# Editing a minibinder against a Rothia nucleotidyltransferase domain

The target is a nucleotidyltransferase domain from Rothia.

Target sequence: MSGVAGIQRMYALPHEERVLKILRAYGATRARLFGSAARNELTPTSDIDILVEFGNDSGYQAFCKSVDAAVELEQALHRPVDLALSIDPRMWQYIEPDLIELPL

Starting binder sequence: MSEENKKIVREFIEKILKTPDKELLKIAKEFVEENYGRLSVEMVIFFLRELAGTVGSPQENPYLNIVTKYMRKVEWELQQ

Co-folded model of the target and the binder:
């Protein structure tokens, strides 16, 4: 069971420690879970959705890191991984309440 | 990766640059269909890197970001 210190929110992130290790290796500075995993509604076909930041990297550098990290995560987790660098402003109000900070 | 496959990807990127934003997903689906059997994980990763090299931050354009997410799904399916 993972969540913010002192507040318990149920979420499902398979192999969380391995996910965090991979994200750290690519230089991720912040990671927030959203979507079905964050709502504890993961199905066998659901993507793992993570909103990530790569510090002060340029948009190009951040994008390439997100591509490479996602491929490695998919290999490790045997399921699709969506590493989002941004959220569509029209969707933000629906996603923001679900966001769960991962302990990078 | 063959020079032919690189040319195909670069031509697709050029088409993206000439296509109205709201049509971008349509042409991405057409690209995948037209290249069925030729596309590989390597070719999709090359596309994503070349696109980023060309436009800088594809994630900042909502329509282009949808294309990159679509192509990432294609990559996953090709890997299976």
């Amino acid at each position: 069971m993972s969540g913010v210190a002192g507040i318990q929110r149920m979420y499902a992130l398979p192999h969380e420690e391995r996910v965090l290790k991979i994200l750290r290796a690519y230089g991720a500075t912040r990671a927030r879970l959203f979507g079905s995993a964050a709502r504890n509604e993961l199905t066998p076909t659901s993507d793992i959705d993570i909103l990530v930041e790569f510090g002060n990297d340029s948009g190009y550098q951040a994008f390439c890191k997100s591509v490479d990290a996602a491929v490695e995560l998919e290999q490790a987790l045997h399921r699709p991984v969506d590493l989002a660098l941004s959220i569509d402003p029209r969707m933000w109000q629906y996603i923001e309440p679900d966001l769960i900070e991962l302990p990078l | 990766m063959s020079e032919e496959n690189k040319k195909i990807v670069r031509e697709f990127i050029e088409k993206i640059l000439k296509t109205p934003d709201k049509e971008l997903l349509k042409i991405a689906k057409e690209f995948v269909e037209e290249n069925y059997g030729r596309l590989s994980v390597e070719m999709v990763i090359f596309f994503l890197r070349e696109l980023a090299g060309t436009v800088g931050s594809p994630q900042e354009n909502p329509y282009l970001n949808i294309v990159t997410k679509y192509m990432r799904k294609v990559e996953w399916e090709l890997q299976q």

Nothing here was measured in the lab: all structures and effects on binding are computational predictions.

## The binder's third and fourth helices and the loop between them

What happens when the binder takes on L48V and R72I? The modelled interface deteriorates sharply. In the starting design, our parent sequence, Leu48 on helix 3 rests against the target's Phe63 and Val67, while Arg72 on helix 4 forms a salt bridge with target Glu74. Valine has less reach and isoleucine has no charge, so either edit could be costly, but the mutant has no reliable placement to inspect.

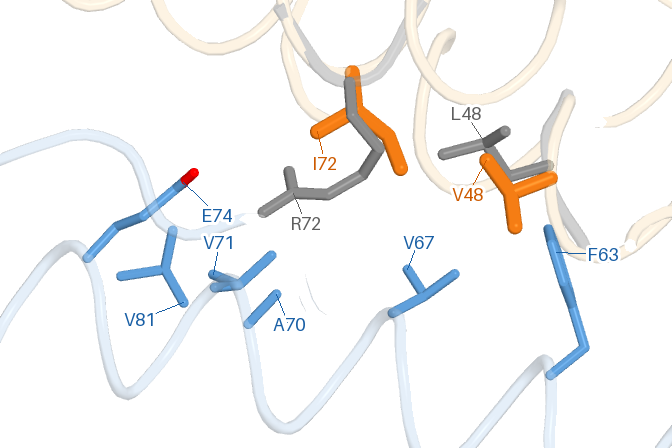
R72I and L48V overlaid on the parent's pose, with old side chains in gray, new ones in orange and target residues, including Phe63, Val67 and Glu74, in blue. Here and below, any dashes link polar atoms that lie close in one sampled model; the discussion ignores those that don't recur across predictions.

How does the pair A52R and Q59L fare? It is expected to hurt badly, leaving the binder's position uncertain. Ala52 on helix 3 normally nestles against target Tyr60 and Phe63. Gln59, in the binder's loop, touches target Phe63 and Leu85 and hydrogen-bonds to the backbone of target Gly59. Arginine may crowd the aromatic rings, and a leucine side chain cannot make that hydrogen bond.

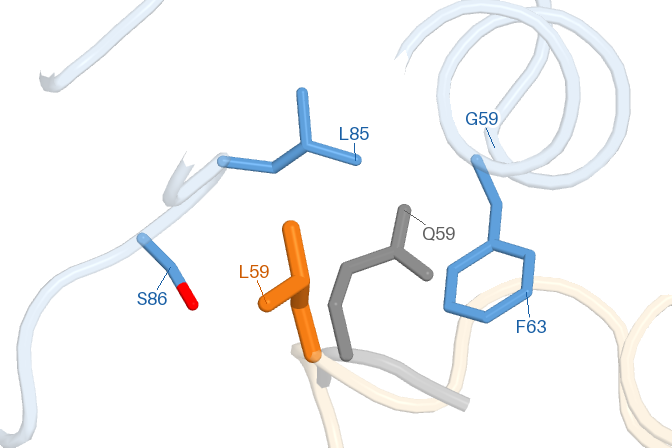
Q59L overlaid on the parent's pose, near target Gly59, Phe63 and Leu85.

What about A52G and Q59R at the same positions? Predicted binding again falls steeply, and no convincing complex emerges. Glycine removes the methyl group that meets the target's rings and tends to destabilize helices, while arginine is longer than glutamine and charged. Their effects cannot be separated here.

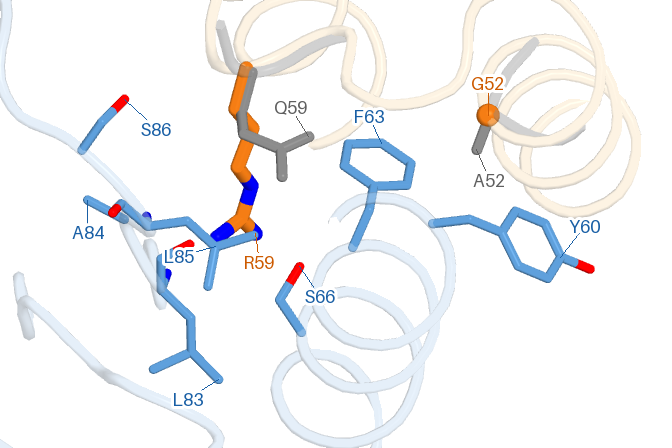
Q59R and A52G on the parent's pose, with target residues including Tyr60, Phe63 and Leu85.

What does the loop edit S57N do? It is expected to help, and this mutant becomes the parent sequence. Asn57 touches target Gly59 just as serine does, but the binder's nearby Gln59 gains hydrogen bonds to the backbone of target Leu83 and Leu85. The benefit may be indirect, with asparagine favoring a loop shape that positions Gln59 better.

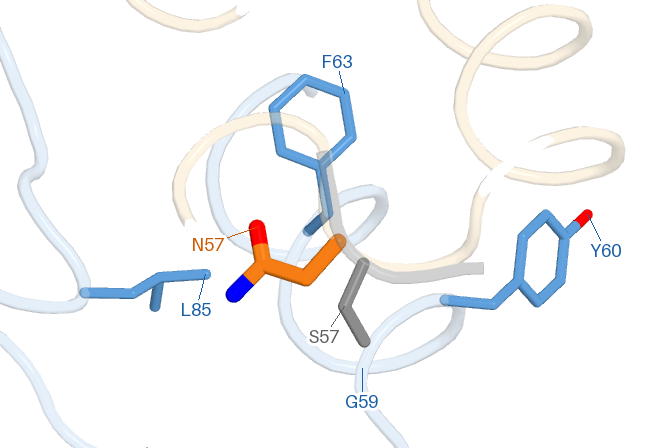
S57N beside target Gly59, Tyr60, Phe63 and Leu85.

## The end of helix 4 and the target's aromatic patch

How does W76Y affect the binder? The modelled interface holds about level, so the parent sequence keeps tryptophan. Trp76 on helix 4 lies against target Glu74, His78, Arg79 and Pro80. Tyrosine gives up the packing with His78 but hydrogen-bonds to the target backbone at His78 and Arg79, which may compensate for its smaller ring.

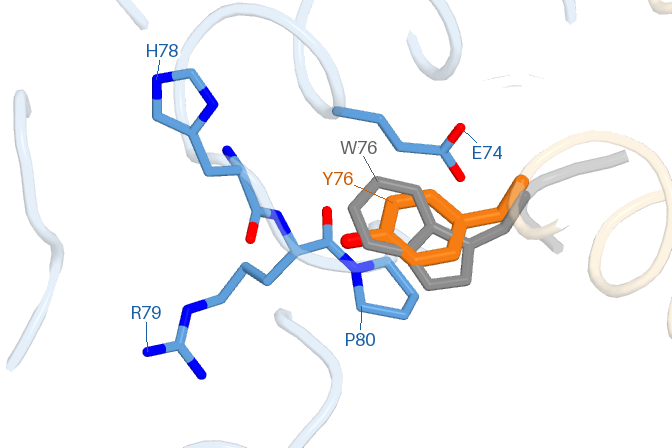
W76Y among target Glu74, His78, Arg79 and Pro80.

And W76Q together with A52M? This pair is expected to hurt a great deal. The mutant cannot be placed with confidence, but chemistry suggests possible causes. Glutamine offers no aromatic face to the target loop around Pro80, and methionine may be too long for alanine's spot beside target Tyr60 and Phe63.

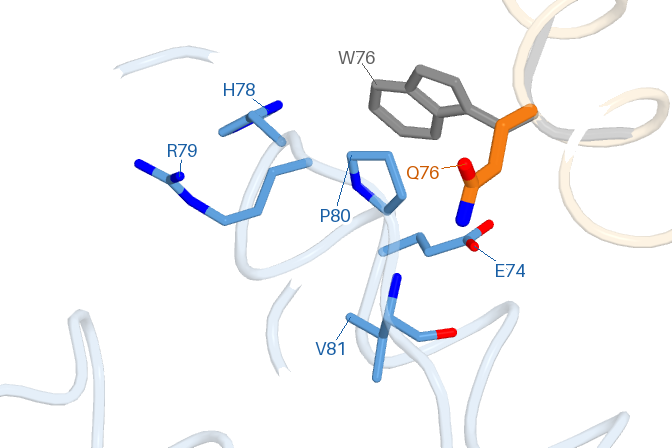
W76Q superimposed on the parent's pose, near target Glu74 and His78 through Val81.

What follows from combining A52R with P58E? The modelled interface deteriorates severely, with no trustworthy binding arrangement. Both Ala52 and the binder's loop residue Pro58 contact target Phe63 in the parent. These edits replace compact, nonpolar neighbors of that ring with flexible, charged ones, probably a poor match for a hydrophobic patch.

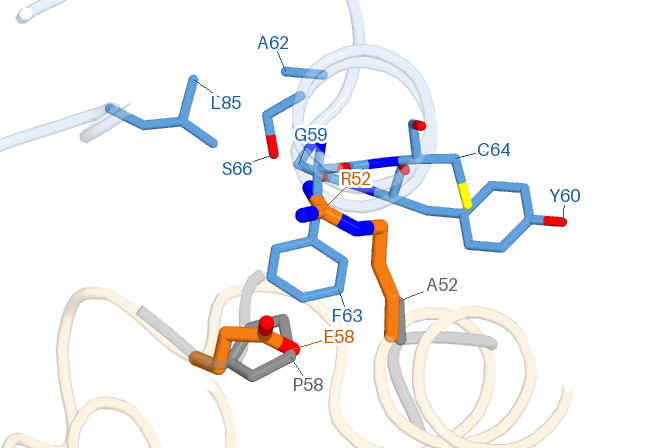
A52R and P58E on the parent's pose, with target residues including Tyr60, Phe63 and Leu85.

Where do P58I and Q79R lead? They bring a large predicted loss and an unresolved binding position. Isoleucine keeps binder position 58 hydrophobic but lacks proline's restraint on the backbone. Gln79, at the end of helix 4, only grazes target Val71, Glu74 and Gln75, so its contacts say little about what arginine contributes.

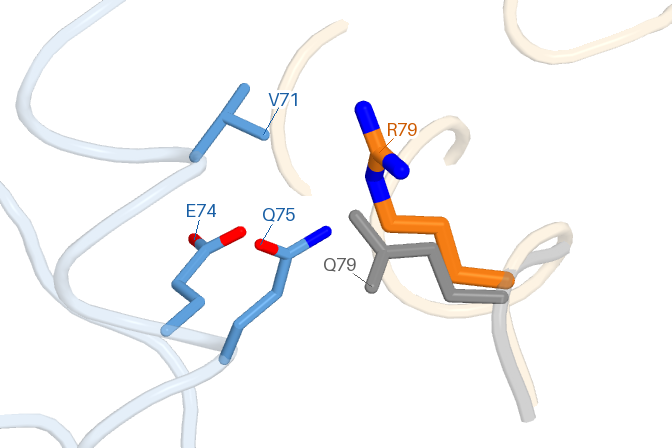
Q79R near target Val71, Glu74 and Gln75.

What if N57S accompanies W76F? The mutant is expected to bind far less well, and it finds no dependable fit. Serine undoes the earlier loop edit. Phenylalanine, facing the target's His78 to Pro80 stretch, has neither tryptophan's breadth nor tyrosine's hydroxyl group. Both changes may contribute.

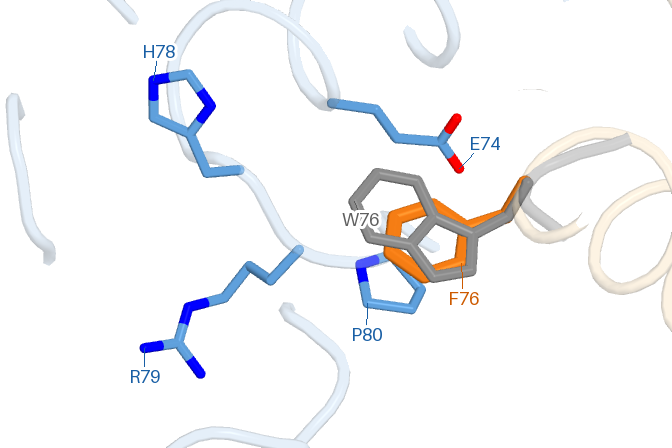
W76F overlaid on the parent's pose, beside target Glu74, His78, Arg79 and Pro80.

## Along the target helix that carries Phe63

How do L48V and R72Y work together? They are expected to hurt heavily, and the complex becomes uncertain. Tyrosine cannot reproduce the salt bridge from binder Arg72 to target Glu74, and valine may fall short of target Phe63 and Val67. Because L48V also accompanies R72I, neither mutant tells us which position matters more.

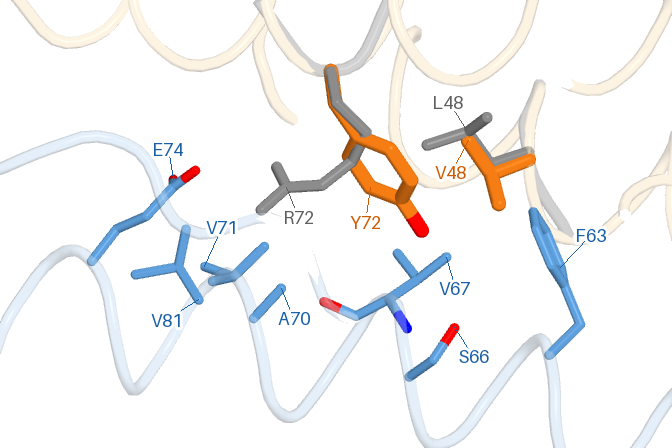
R72Y and L48V on the parent's pose, with target residues including Phe63, Val67 and Glu74.

What is the effect of T68S alone? The modelled interface deteriorates drastically. Thr68 on the binder's helix 4 touches target Phe63, and serine keeps its hydroxyl while dropping its methyl group. With no reliable pose for the mutant the cause is an inference, but that methyl may complete the packing around the ring.

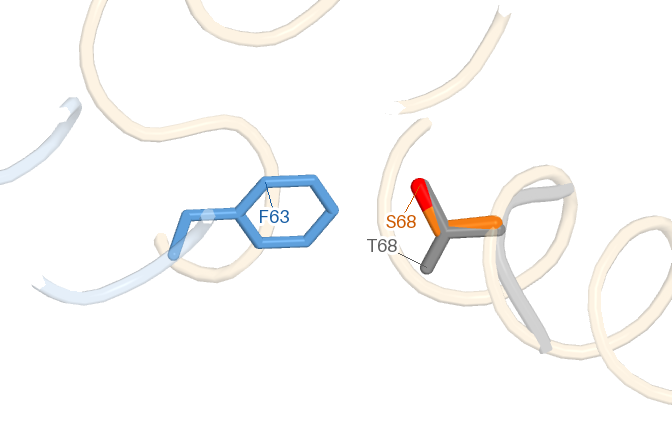
T68S superimposed on the parent's pose, next to target Phe63.

What comes of Y36K with G53A? The modelled interface improves greatly, and both edits enter the parent sequence. Gly53 on helix 3 hardly reaches target Tyr60, whereas alanine sits against it and is also better suited to a helix. Binder position 36 lies in a loop and makes no lasting target contact as tyrosine or lysine. The new packing is a plausible explanation, though neither edit is tested alone.

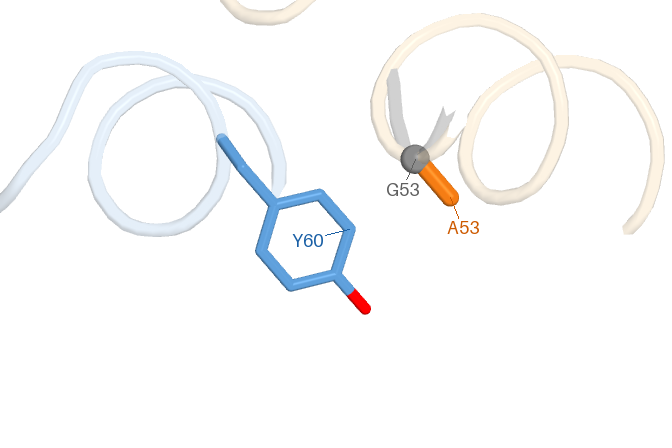
G53A beside target Tyr60.

How does the new parent respond to P58K? The edit is expected to hurt severely, and no credible complex forms. Lysine replaces the binder's proline ring next to target Phe63. Glutamate and isoleucine also appear here in poorly performing pairs, which suggests that proline's shape and rigidity matter beyond simple hydrophobicity.

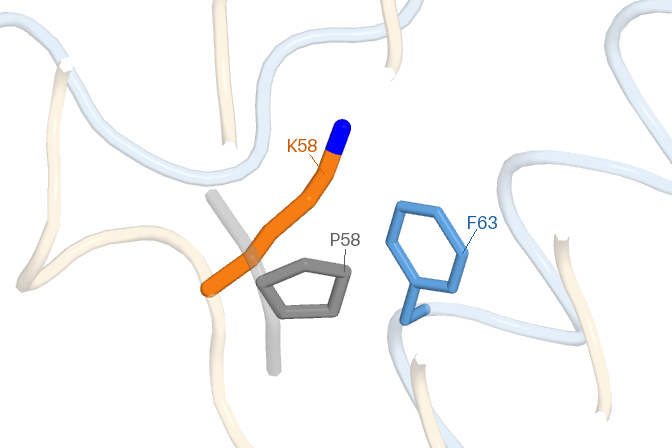
P58K on the parent's pose, next to target Phe63.

What about R49A on helix 3? Predicted binding drops sharply, and the binder's placement is in doubt. In the parent, Arg49 lies against target Cys64 and forms a salt bridge with target Asp68. Alanine has neither the length nor the charge, so it probably gives up both interactions.

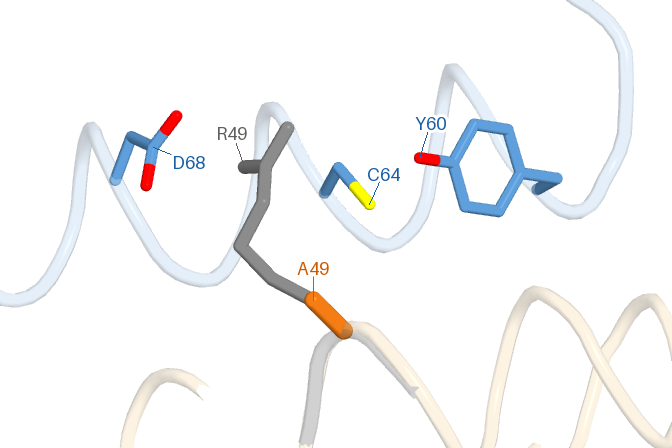
R49A overlaid on the parent's pose, near target Tyr60, Cys64 and Asp68.

## The binding loop and its flanking helices

What do N57S and Q59E do in the binder's loop? The modelled interface deteriorates greatly, and the binder shifts on the target. Ser57 no longer holds target Gly59, and Glu59 loses glutamine's contacts with target Phe63, Leu83 and Leu85. A hydrogen bond from binder Arg72 to the backbone of target Val81 goes too. One possible factor is that charged glutamate, unlike glutamine, cannot donate a side-chain hydrogen bond.

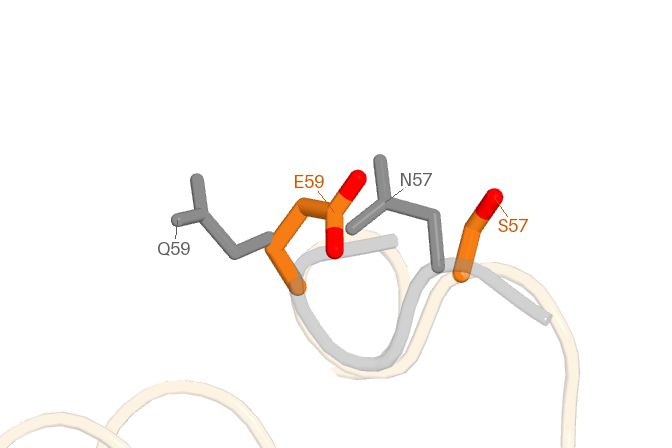
Q59E and N57S with the old binder laid onto the new pose, where no target residue is close enough to draw.

How does W76Y behave in the current parent sequence? It is expected to make little difference, and it is not carried forward. Tyrosine again trades packing against target His78 for hydrogen bonds to the backbone of His78 and Arg79. Binder Arg72 also loses its bond to target Val81, with no clear net cost.

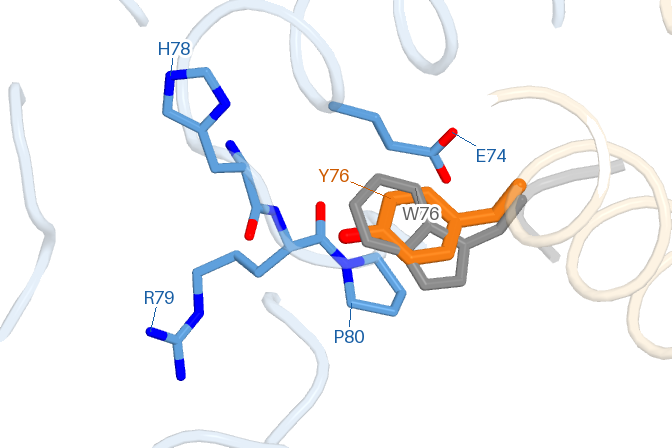
W76Y with target Glu74, His78, Arg79 and Pro80.

What happens with G56T? It is expected to do substantial harm. The binder's Gly56 only brushes target Gly59 and Tyr60, and threonine makes no stable contact at all. Its neighbors are affected as well: Asn57 leaves target Gly59, and Gln59 loses target Phe63 and its bond to the Leu83 backbone. Glycine may permit a bend in the loop that branched threonine resists.

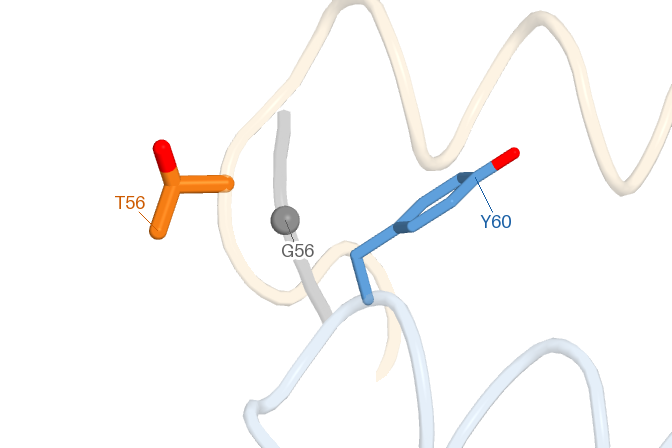
G56T near target Tyr60.

What is the result of R49K plus E75Y? The modelled interface improves, and this mutant becomes the parent sequence. Lys49 preserves arginine's contact with target Cys64 and its salt bridge to Asp68. On helix 4, binder Glu75 sits near the like-charged target Glu74, while tyrosine removes that charge and leans on target Val71. Less repulsion and added packing could explain the gain, although the edits are not separated. It comes despite the loss of binder Arg72's bond to target Val81.

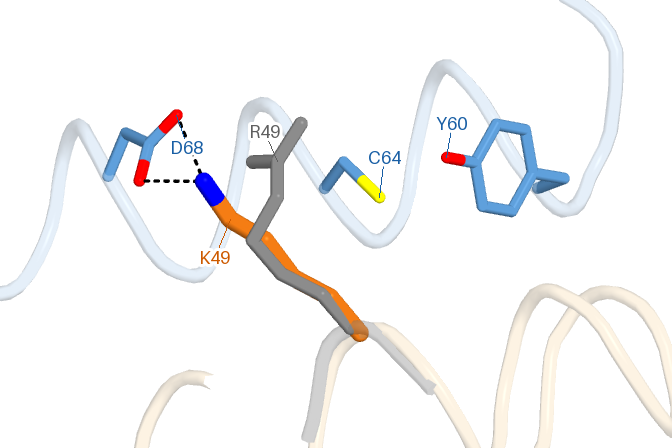
R49K beside target Tyr60, Cys64 and Asp68.

How do A53H and N57T compare with that parent? They are expected to hurt, so neither is kept. His53 makes only glancing contact with target Tyr60, and binder Lys49 slips off target Cys64. Thr57 still touches target Gly59, but binder Gln59 now bonds to that glycine's backbone instead of target Leu83 and Leu85. This resembles the arrangement with Ser57 at the start, consistent with asparagine helping to orient the loop.

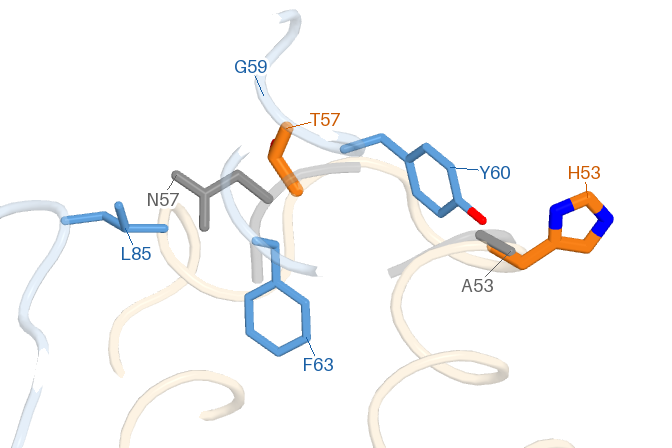
N57T and A53H near target Gly59, Tyr60, Phe63 and Leu85.

## The whole interface

The best design overall carries Y36K, R49K, G53A, S57N and E75Y. Its interface is confidently modelled, and it is predicted to bind far better than the starting design.

Its sequence is: MSEENKKIVREFIEKILKTPDKELLKIAKEFVEENKGRLSVEMVIFFLKELAATVGNPQENPYLNIVTKYMRKVYWELQQ

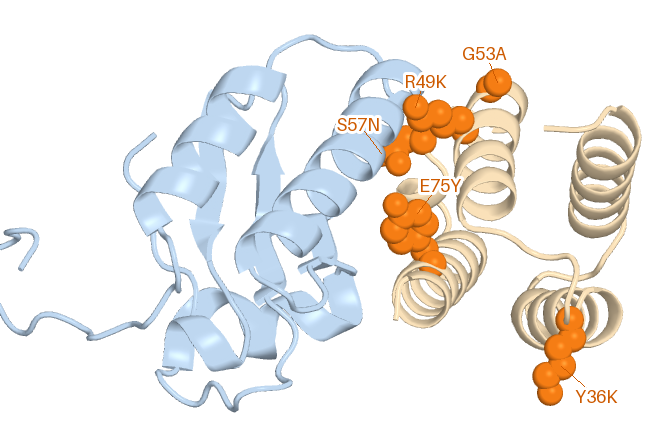
The final complex, with the target in pale blue, the binder in pale orange and side chains that differ from the start as orange spheres.

The predictions favor a close, largely nonpolar fit around the target's Tyr60, Phe63 and Val67. The binder supplies it with Leu48, small alanines at 52 and 53, Pro58 and Thr68. Single edits support the proline and threonine, while the evidence for the others comes from pairs. In the binder's loop, the favored combination is Gly56, Asn57 and Gln59, with glutamine hydrogen-bonding to the target backbone at Leu83 and Leu85.

Around this core, the models favor positive side chains opposite the target's acids: binder Lys49 or Arg49 with Asp68, Lys69 with Asp82, and Arg72 with Glu74, although Lys69 is never varied. Aromatic residues complete helix 4, with Tyr75 against target Val71 and tryptophan or tyrosine at 76 against the target loop around Pro80.

The predictions argue against replacing the binder's Gly56 or Pro58, trimming Thr68, or removing the long, positive side chain at 49. More tentatively, they discourage bulk at binder positions 52 and 53, substitutes for Gln59, and a negative charge facing target Glu74.